# Side-chain substitutions in an antibody Fv modelled against a TIC 32-like dehydrogenase

An aspartate on a β-strand, flanked by a histidine and a lysine, marked the site on the target, a chloroplastic-like short-chain dehydrogenase TIC 32 from rosids. The binder was an antibody Fv, numbered here sequentially along each chain. All structures and outcomes were computed by structure prediction, and none was measured.

Target sequence, possibly a single domain: EVTQGIDGTGFTAIVTGASSGIGAETTRVLALRGVHVIMAVRNVDAGRSVKEAILKELPSAKIDVMELDLSSMASVRKFVLDYQSSALPLNLLM

Starting design: VH: EVQLQESGPSLVKPSQTLSLTCSVTGDSDGYLWYNWIRKFPGNKLEYMGYIDNYGDINYNPSLESRISITRDTSKNQYYLQLNSVTTEDTATYFCARLEVFKSILYWGQGTTLTVSS VL: QAVVTQESALTTSPGETVTLTCRSSTGAVTEGHFANWVQEKPDHLFTGLIGGTSTRVPGVPARFSGSLIGDKAALTITGAQTEDEAIYFCALLSGKSFVFGGGTKLTVL

This is the structural model for those sequences.
Amino acid sequence: EVTQGIDGTGFTAIVTGASSGIGAETTRVLALRGVHVIMAVRNVDAGRSVKEAILKELPSAKIDVMELDLSSMASVRKFVLDYQSSALPLNLLM
Amino acid sequence: EVQLQESGPSLVKPSQTLSLTCSVTGDSDGYLWYNWIRKFPGNKLEYMGYIDNYGDINYNPSLESRISITRDTSKNQYYLQLNSVTTEDTATYFCARLEVFKSILYWGQGTTLTVSS
Amino acid sequence: QAVVTQESALTTSPGETVTLTCRSSTGAVTEGHFANWVQEKPDHLFTGLIGGTSTRVPGVPARFSGSLIGDKAALTITGAQTEDEAIYFCALLSGKSFVFGGGTKLTVL
């Protein structure tokens, strides 16, 4: 989802599937607006590659990569615990 | 390896501003808090606040009127200022880096600062 | 404001298992409290041991483990060593700030 013209500073979003085409673009657009984006991806190395590509264009972007396998209940539970430890808000889940 | 080293004066007079530097080596690409913590005589620890790797800050409310945490990312340095100090601010001051999503906290060596006339 | 409480002192012997606890005045300690354990040896030598309740910091001996036991966070030392004699602090996340306990002095005799 594109939120052009909105200042996203102070907001945090989780983007699932963020290493794929639509997920990567969603990440880029949200980060452009100052949103802290958590890329929730099955393949962390692929997610890091997307993050690095975005940072080359948007050096001030706030992007972090976390592992998430939506087909695994254990992975989902671990992700939730890890996210809760950050004390970050959750304003958007995509 | 991650190393954090605190530096600054060891003695400050009452009513002045305490200023300390945390120099960090061993980069990480994760979500990081750079925390300041102090230990008073008598084993009491007080969390002072953090600045994260994006420049966002959070202060302990008890210190909010006096504290400032800043950074210089080109030097990988993190700064603590505490205004209007009294003898009650005498403590050993630590910086510590939290790798938030890895649940790992690395401590500096600490620097003792005395507030005295 | 939360108050974090630890035993003031514990004594153990080399080879024994000892458990230190950490409780919160606001209720049960959960994974969301992000419990941290740190060891202090003489001359303010602070070493992080456990973060996020149970995650061992790299390089920390395996005899140190963290868990939730009942309503408390716990640090267990399985097979205590004489060098484990130290003060152990726990910290619990409350909002965006950590609240420290008063520390447990562990004596190994």

That aspartate, target D64, initially touched heavy Y31, Y54 and F101. Heavy D29 and D56 formed salt bridges with target R48 and K62. Heavy V100, light E31 and light F34 lay along the target helix running from L81 to S86.

## Round 1: heavy D29→W/D56→K

Heavy D29→W/D56→K replaced the aspartates paired with target R48 and K62. The variant was far less likely to bind, by the model, and had no reliable pose. Losing both salt bridges and setting a lysine beside K62 plausibly contributed, although the two substitutions could not be separated.

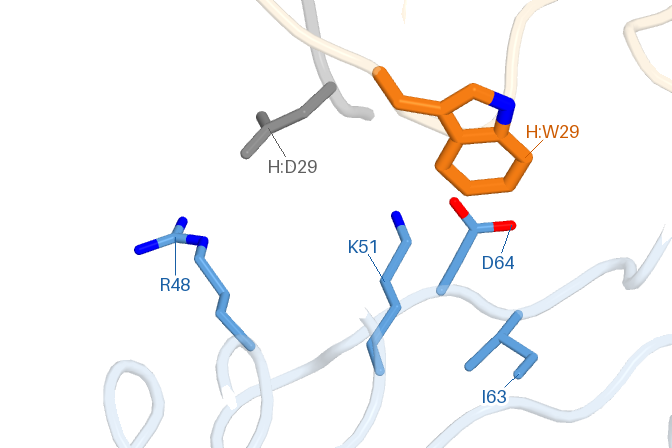
Heavy D29→W, overlaid on the earlier pose near target R48, K51 and D64, with the old side chain gray, the new one orange and target residues blue. Dashes in these pictures mark polar contacts in a single prediction; the description keeps to bonds found in a majority of the models.

## Round 2: heavy D29→E/Y54→L

Heavy D29→E lengthened the acid facing target R48. Heavy Y54→L replaced a CDR-H2 tyrosine that lay against target H36, K62 and D64 and hydrogen-bonded to D64 and the I63 backbone. The pair ranked far worse, and its placement became uncertain. Glutamate kept the charge whereas leucine could not make those side-chain hydrogen bonds, so suspicion fell on the leucine, without proof.

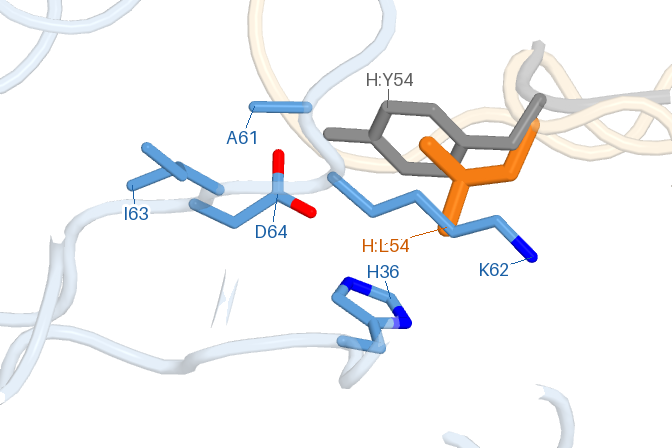
Heavy Y54→L, overlaid on the earlier pose beside target H36, K62, I63 and D64.

## Round 3: heavy Y54→S

Heavy Y54→S alone exchanged the ring lying on target H36 and K62 for a short side chain that retained a hydroxyl. The modelled interface deteriorated sharply, leaving no dependable pose. Serine probably could neither cover the strand surface nor reach the tyrosine's hydrogen-bond partners.

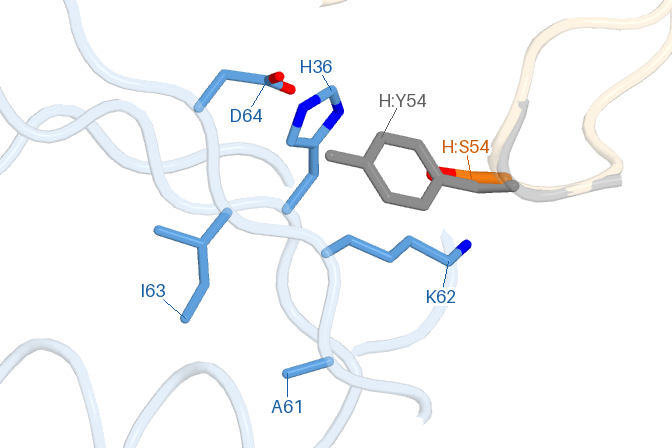
Heavy Y54→S, overlaid on the earlier pose with target H36, I63 and D64.

## Round 4: heavy Y54→R

Heavy Y54→R put a long, positive side chain where tyrosine had bonded to target I63 and D64. It was expected to hurt greatly, and the model could not place the Fv with confidence. Arginine might in principle pair with D64, but it lacked the rigid ring and brought its charge near K62.

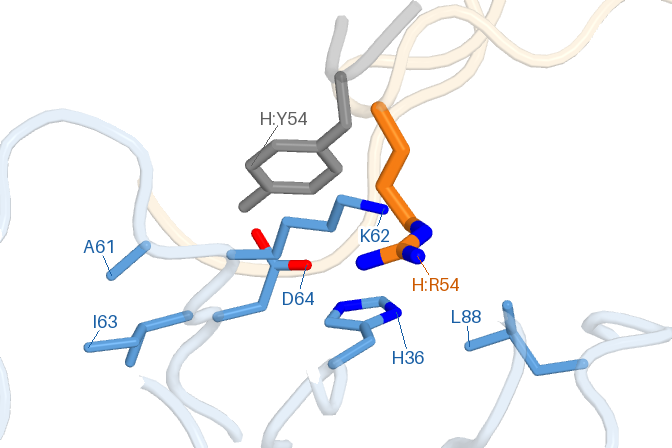
Heavy Y54→R among target H36, K62, I63 and D64.

## Round 5: light T30→S/L93→G

Light T30→S/L93→G shrank a CDR-L1 threonine with no regular target contact and a CDR-L3 leucine that grazed target S85. The modelled interface improved greatly, and this variant became the best design so far, carrying both substitutions forward.

Neither new residue made lasting contact with the target. Instead, heavy Y31 gained packing against D64, and heavy W33 against S86. Removing the leucine may have let the neighbouring loops settle closer, but the effect appeared indirect and could not be assigned to either substitution.

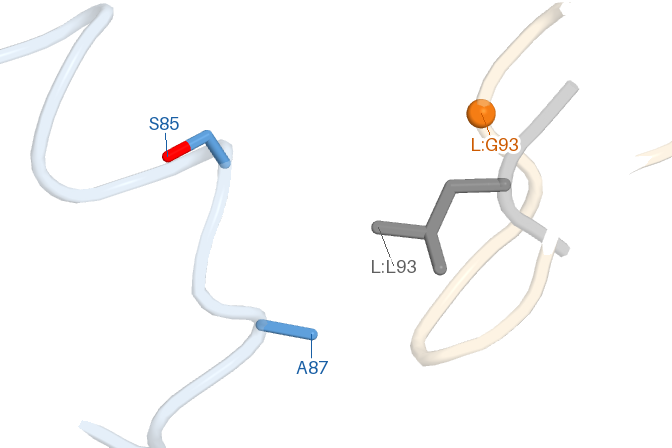
Light L93→G near target S85 and A87.

## Round 6: heavy Y54→D

Heavy Y54→D introduced an acid in place of the tyrosine, which still lay on target H36, K62 and D64. The result ranked far worse than the best design so far and yielded no trustworthy pose. Any attraction to K62 was presumably outweighed by the lost ring and a negative charge near D64.

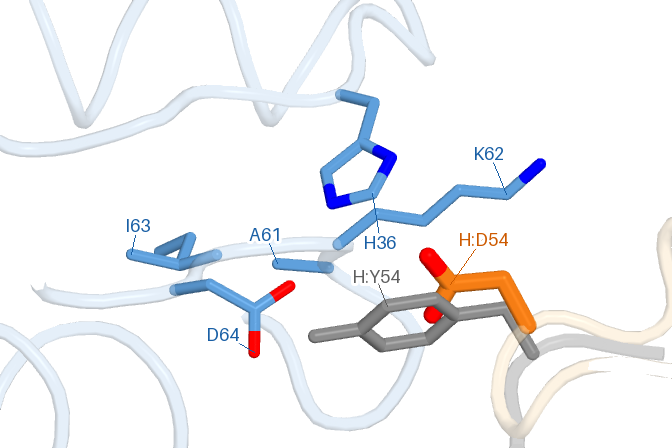
Heavy Y54→D, overlaid on the earlier pose next to target H36, K62 and D64.

## Round 7: heavy F101→S/S103→D

Heavy F101→S/S103→D altered CDR-H3, where F101 now nestled among target I38, M66, D82, Y83 and S86, and S103 only brushed S85. By the model, binding became much less likely, with no settled pose. Serine would leave the largely hydrophobic patch between strands and helix uncovered, although the added charge may also have mattered.

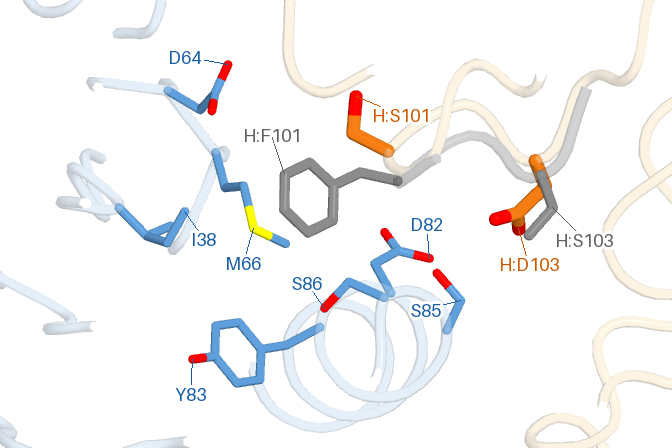
Heavy F101→S/S103→D, overlaid on the earlier pose with target I38, M66, Y83, S85 and S86.

## Round 8: heavy Y54→R/S103→Y

Heavy Y54→R/S103→Y combined arginine at the position facing target D64 with a ring in place of the serine that skimmed S85. The combination was expected to hurt badly, and its pose was unresolved. Arginine alone had done likewise in the starting design, so little could be learned about Y103, except that it provided no rescue.

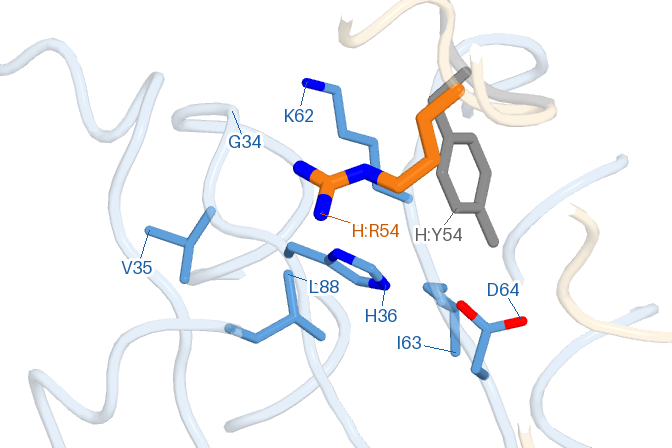
Heavy Y54→R, overlaid on the earlier pose near target H36, K62, D64 and L88.

## Round 9: heavy V100→Y and light E31→M

Heavy V100→Y enlarged a residue that rested on target S86 and hydrogen-bonded through its backbone to S85. Light E31→M removed the charge from a residue lying against L81. Together they ranked far worse, and no convincing pose emerged. Tyrosine may have been too bulky so close to the helix, but a cost from losing the glutamate could not be excluded.

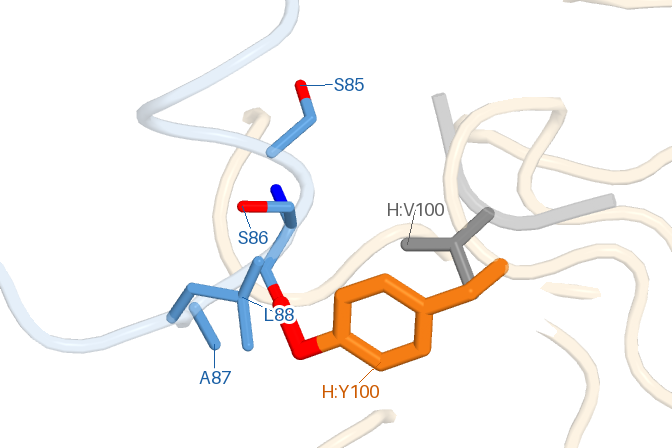
Heavy V100→Y beside target S85, S86, A87 and L88.

## Round 10: heavy S103→G and light K96→L

Heavy S103→G removed a side chain at the margin of target S85, while light K96→L replaced a CDR-L3 lysine packed against A87. The modelled interface deteriorated substantially.

G103 had no persistent contact, and L96 only grazed A87. Heavy W33 lost its packing on S86, and the backbone hydrogen bonds from heavy Y31 to D64 and heavy V100 to S85 disappeared. A more flexible CDR-H3 or a shorter reach toward A87 could have loosened the whole fit.

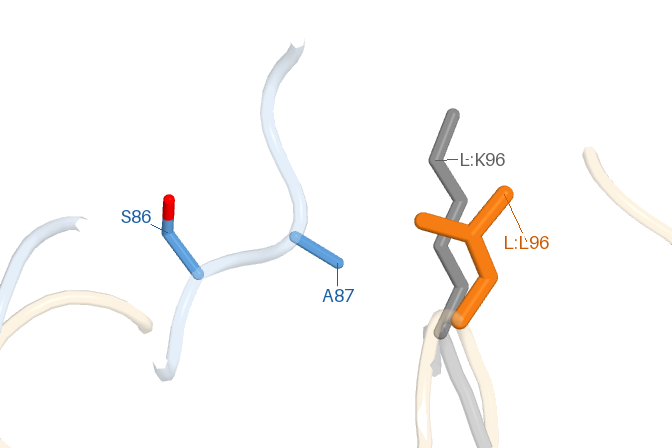
Light K96→L next to target S86 and A87.

## Round 11: heavy W33→R

Heavy W33→R replaced the CDR-H1 tryptophan resting on target S86. The variant was more likely to bind, by the model, and was carried forward as the best design so far.

R33 kept the packing and added a hydrogen bond to the S86 backbone. Carbonyl groups at the end of a helix are often free to accept such bonds, which probably suited arginine's long, donor-rich side chain.

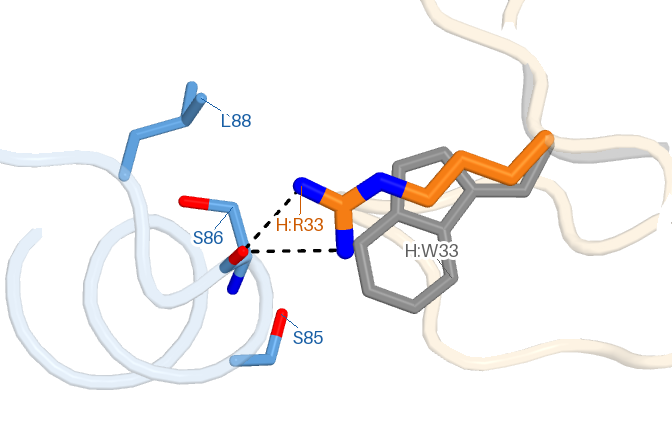
Heavy W33→R near target S85, S86 and L88.

## Round 12: heavy Y31→P/Y54→M

Heavy Y31→P/Y54→M replaced both tyrosines around target D64. Y31 had lain against H36, D64 and L88 and bonded to D64 through its backbone, while Y54 had contacted H36 and K62 through D64. The design ranked far worse and could not be positioned reliably. Proline lacks a backbone NH and methionine lacks the ring and hydroxyl, so either could have disrupted this cluster.

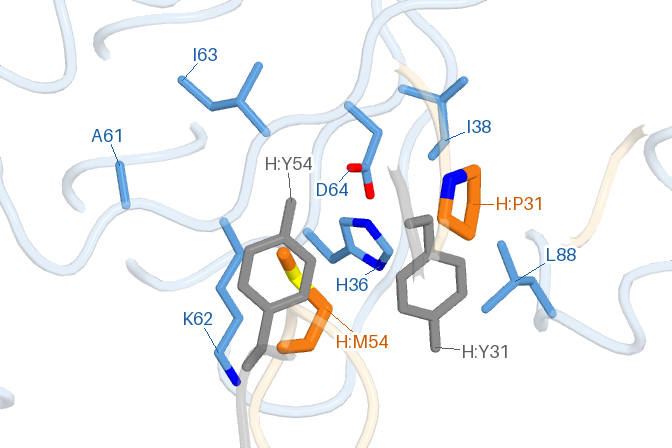
Heavy Y31→P/Y54→M around target H36, K62, D64 and L88.

## Round 13: heavy Y54→R

Heavy Y54→R was made in the design containing R33, again replacing the tyrosine bonded to target I63 and D64. Predicted binding became far less likely, and the pose was indeterminate. The gains made near the helix apparently could not compensate for losing the tyrosine on the strands.

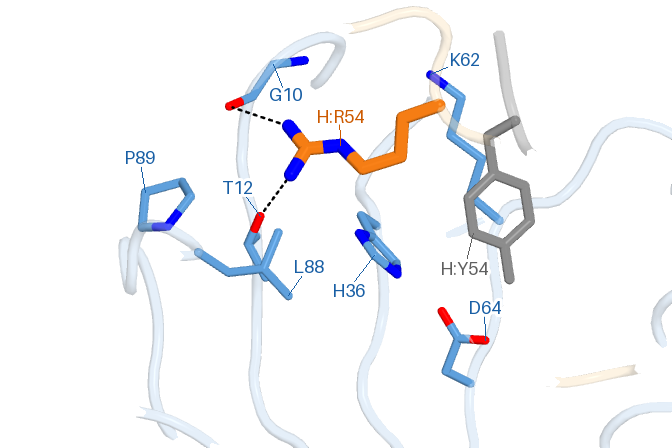
Heavy Y54→R with target H36, K62, D64 and L88.

## Round 14: heavy R33→S

Heavy R33→S shortened the residue that packed on target S86 and bonded to its backbone. The modelled interface deteriorated, though less severely than in round 13. S33 made no sustained contact, and light K96 lost A87, while heavy F101 picked up L88. Reach seemed to matter here, since both tryptophan and arginine had touched S86, with arginine adding a hydrogen bond.

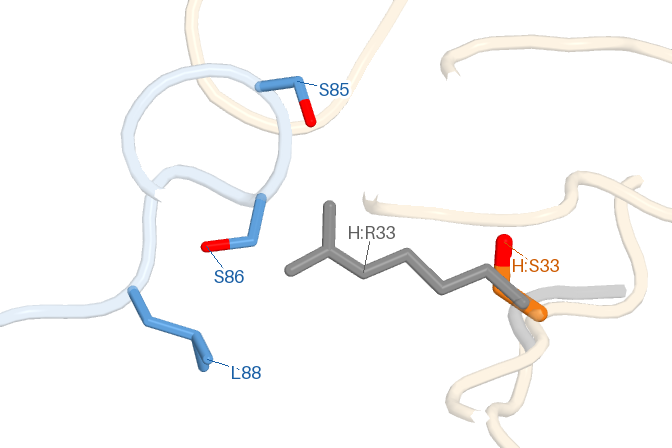
Heavy R33→S near target S85, S86 and L88.

## Round 15: heavy D29→G/Y31→W

Heavy D29→G removed an aspartate that by now only brushed target R48, and heavy Y31→W enlarged the ring against H36, D64 and L88. The pair was expected to hurt considerably.

G29 had no stable contact. W31 kept the tyrosine's contacts and also reached S86, but heavy F101 lost S86 and light K96 lost A87. The larger ring may have displaced its neighbours, or glycine may have loosened CDR-H1.

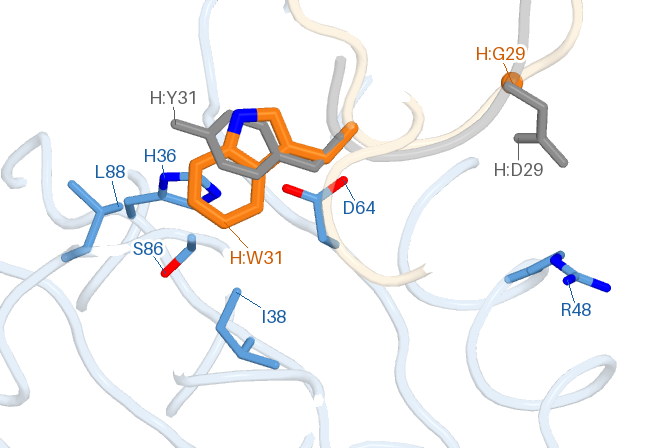
Heavy D29→G/Y31→W with target H36, R48, D64, S86 and L88.

## Round 16: heavy Y54→F and light G95→P

Heavy Y54→F kept the ring against target H36 and K62 but removed the hydroxyl near I63 and D64. Light G95→P stiffened CDR-L3 where it skimmed A87. This variant ranked far worse, with no credible pose. The result was consistent with a need for the hydroxyl, although proline could equally have distorted the light-chain loop.

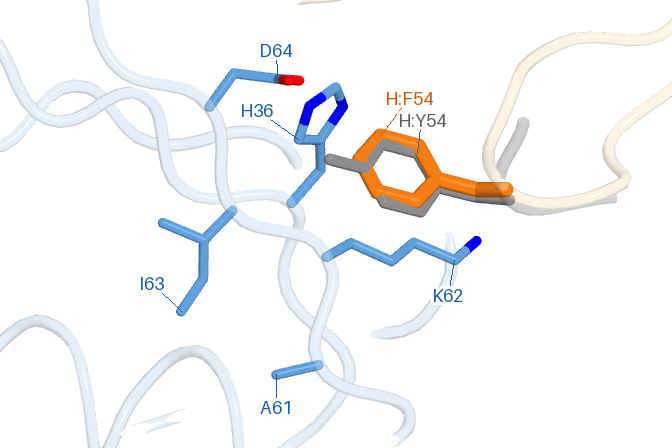
Heavy Y54→F facing target H36, K62, I63 and D64.

## Round 17: light F34→S

Light F34→S removed a CDR-L1 ring that lay across target Q84 and S85. The ranking was essentially unchanged, and the substitution was not kept.

S34 only grazed S85. Heavy R33 lost its packing on S86 and heavy V100 its backbone bond to S85, while heavy F101 gained L88. These contacts did not readily explain the neutral outcome, though they suggested some latitude along the helix.

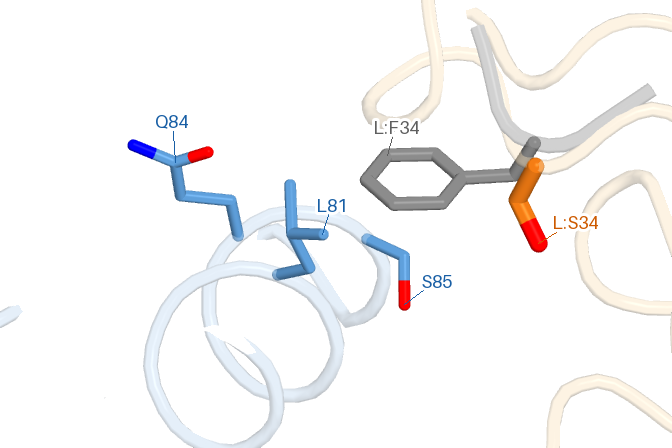
Light F34→S beside target L81, Q84 and S85.

## The resulting design and what the predictions favoured

The best design overall came from round 11 and combined light T30→S/L93→G with heavy W33→R. It ranked far better than the start, and its interface was predicted with confidence.

Its sequence: VH: EVQLQESGPSLVKPSQTLSLTCSVTGDSDGYLRYNWIRKFPGNKLEYMGYIDNYGDINYNPSLESRISITRDTSKNQYYLQLNSVTTEDTATYFCARLEVFKSILYWGQGTTLTVSS VL: QAVVTQESALTTSPGETVTLTCRSSTGAVSEGHFANWVQEKPDHLFTGLIGGTSTRVPGVPARFSGSLIGDKAALTITGAQTEDEAIYFCALGSGKSFVFGGGTKLTVL

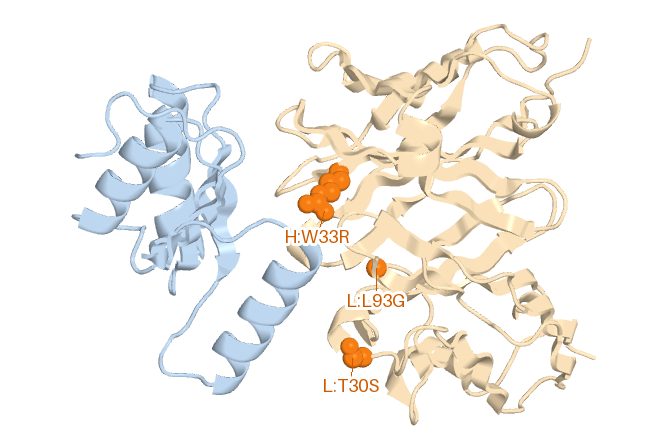
The whole final complex, with the target pale blue, the binder pale orange and side chains that differ from the start as orange spheres.

On the strands, the predictions favoured tyrosine at heavy 54, with its ring against target H36 and K62 and hydrogen bonds to D64 and the I63 backbone. Serine, arginine and aspartate each abolished the confident pose on their own. Heavy Y31 and F101 covered the adjoining surface, including target L88, I38, M66 and Y83, and heavy D56 paired with K62. The case for retaining these three rested on their contacts and on paired substitutions.

At the helix end, the predictions favoured a long hydrogen-bond donor at heavy 33, with arginine ranking above tryptophan and serine. The preferred design also had a compact valine at heavy 100, lysine at light 96 against target A87, and the small light S30/G93 pair. The ring of light F34 appeared dispensable.

The clearest change to avoid was replacing heavy Y54, followed by shortening heavy R33. More tentatively, the predictions disfavoured extra bulk at heavy 31 or 100, a small polar residue at heavy 101, a positive charge facing target K62, and proline in the contacting loops.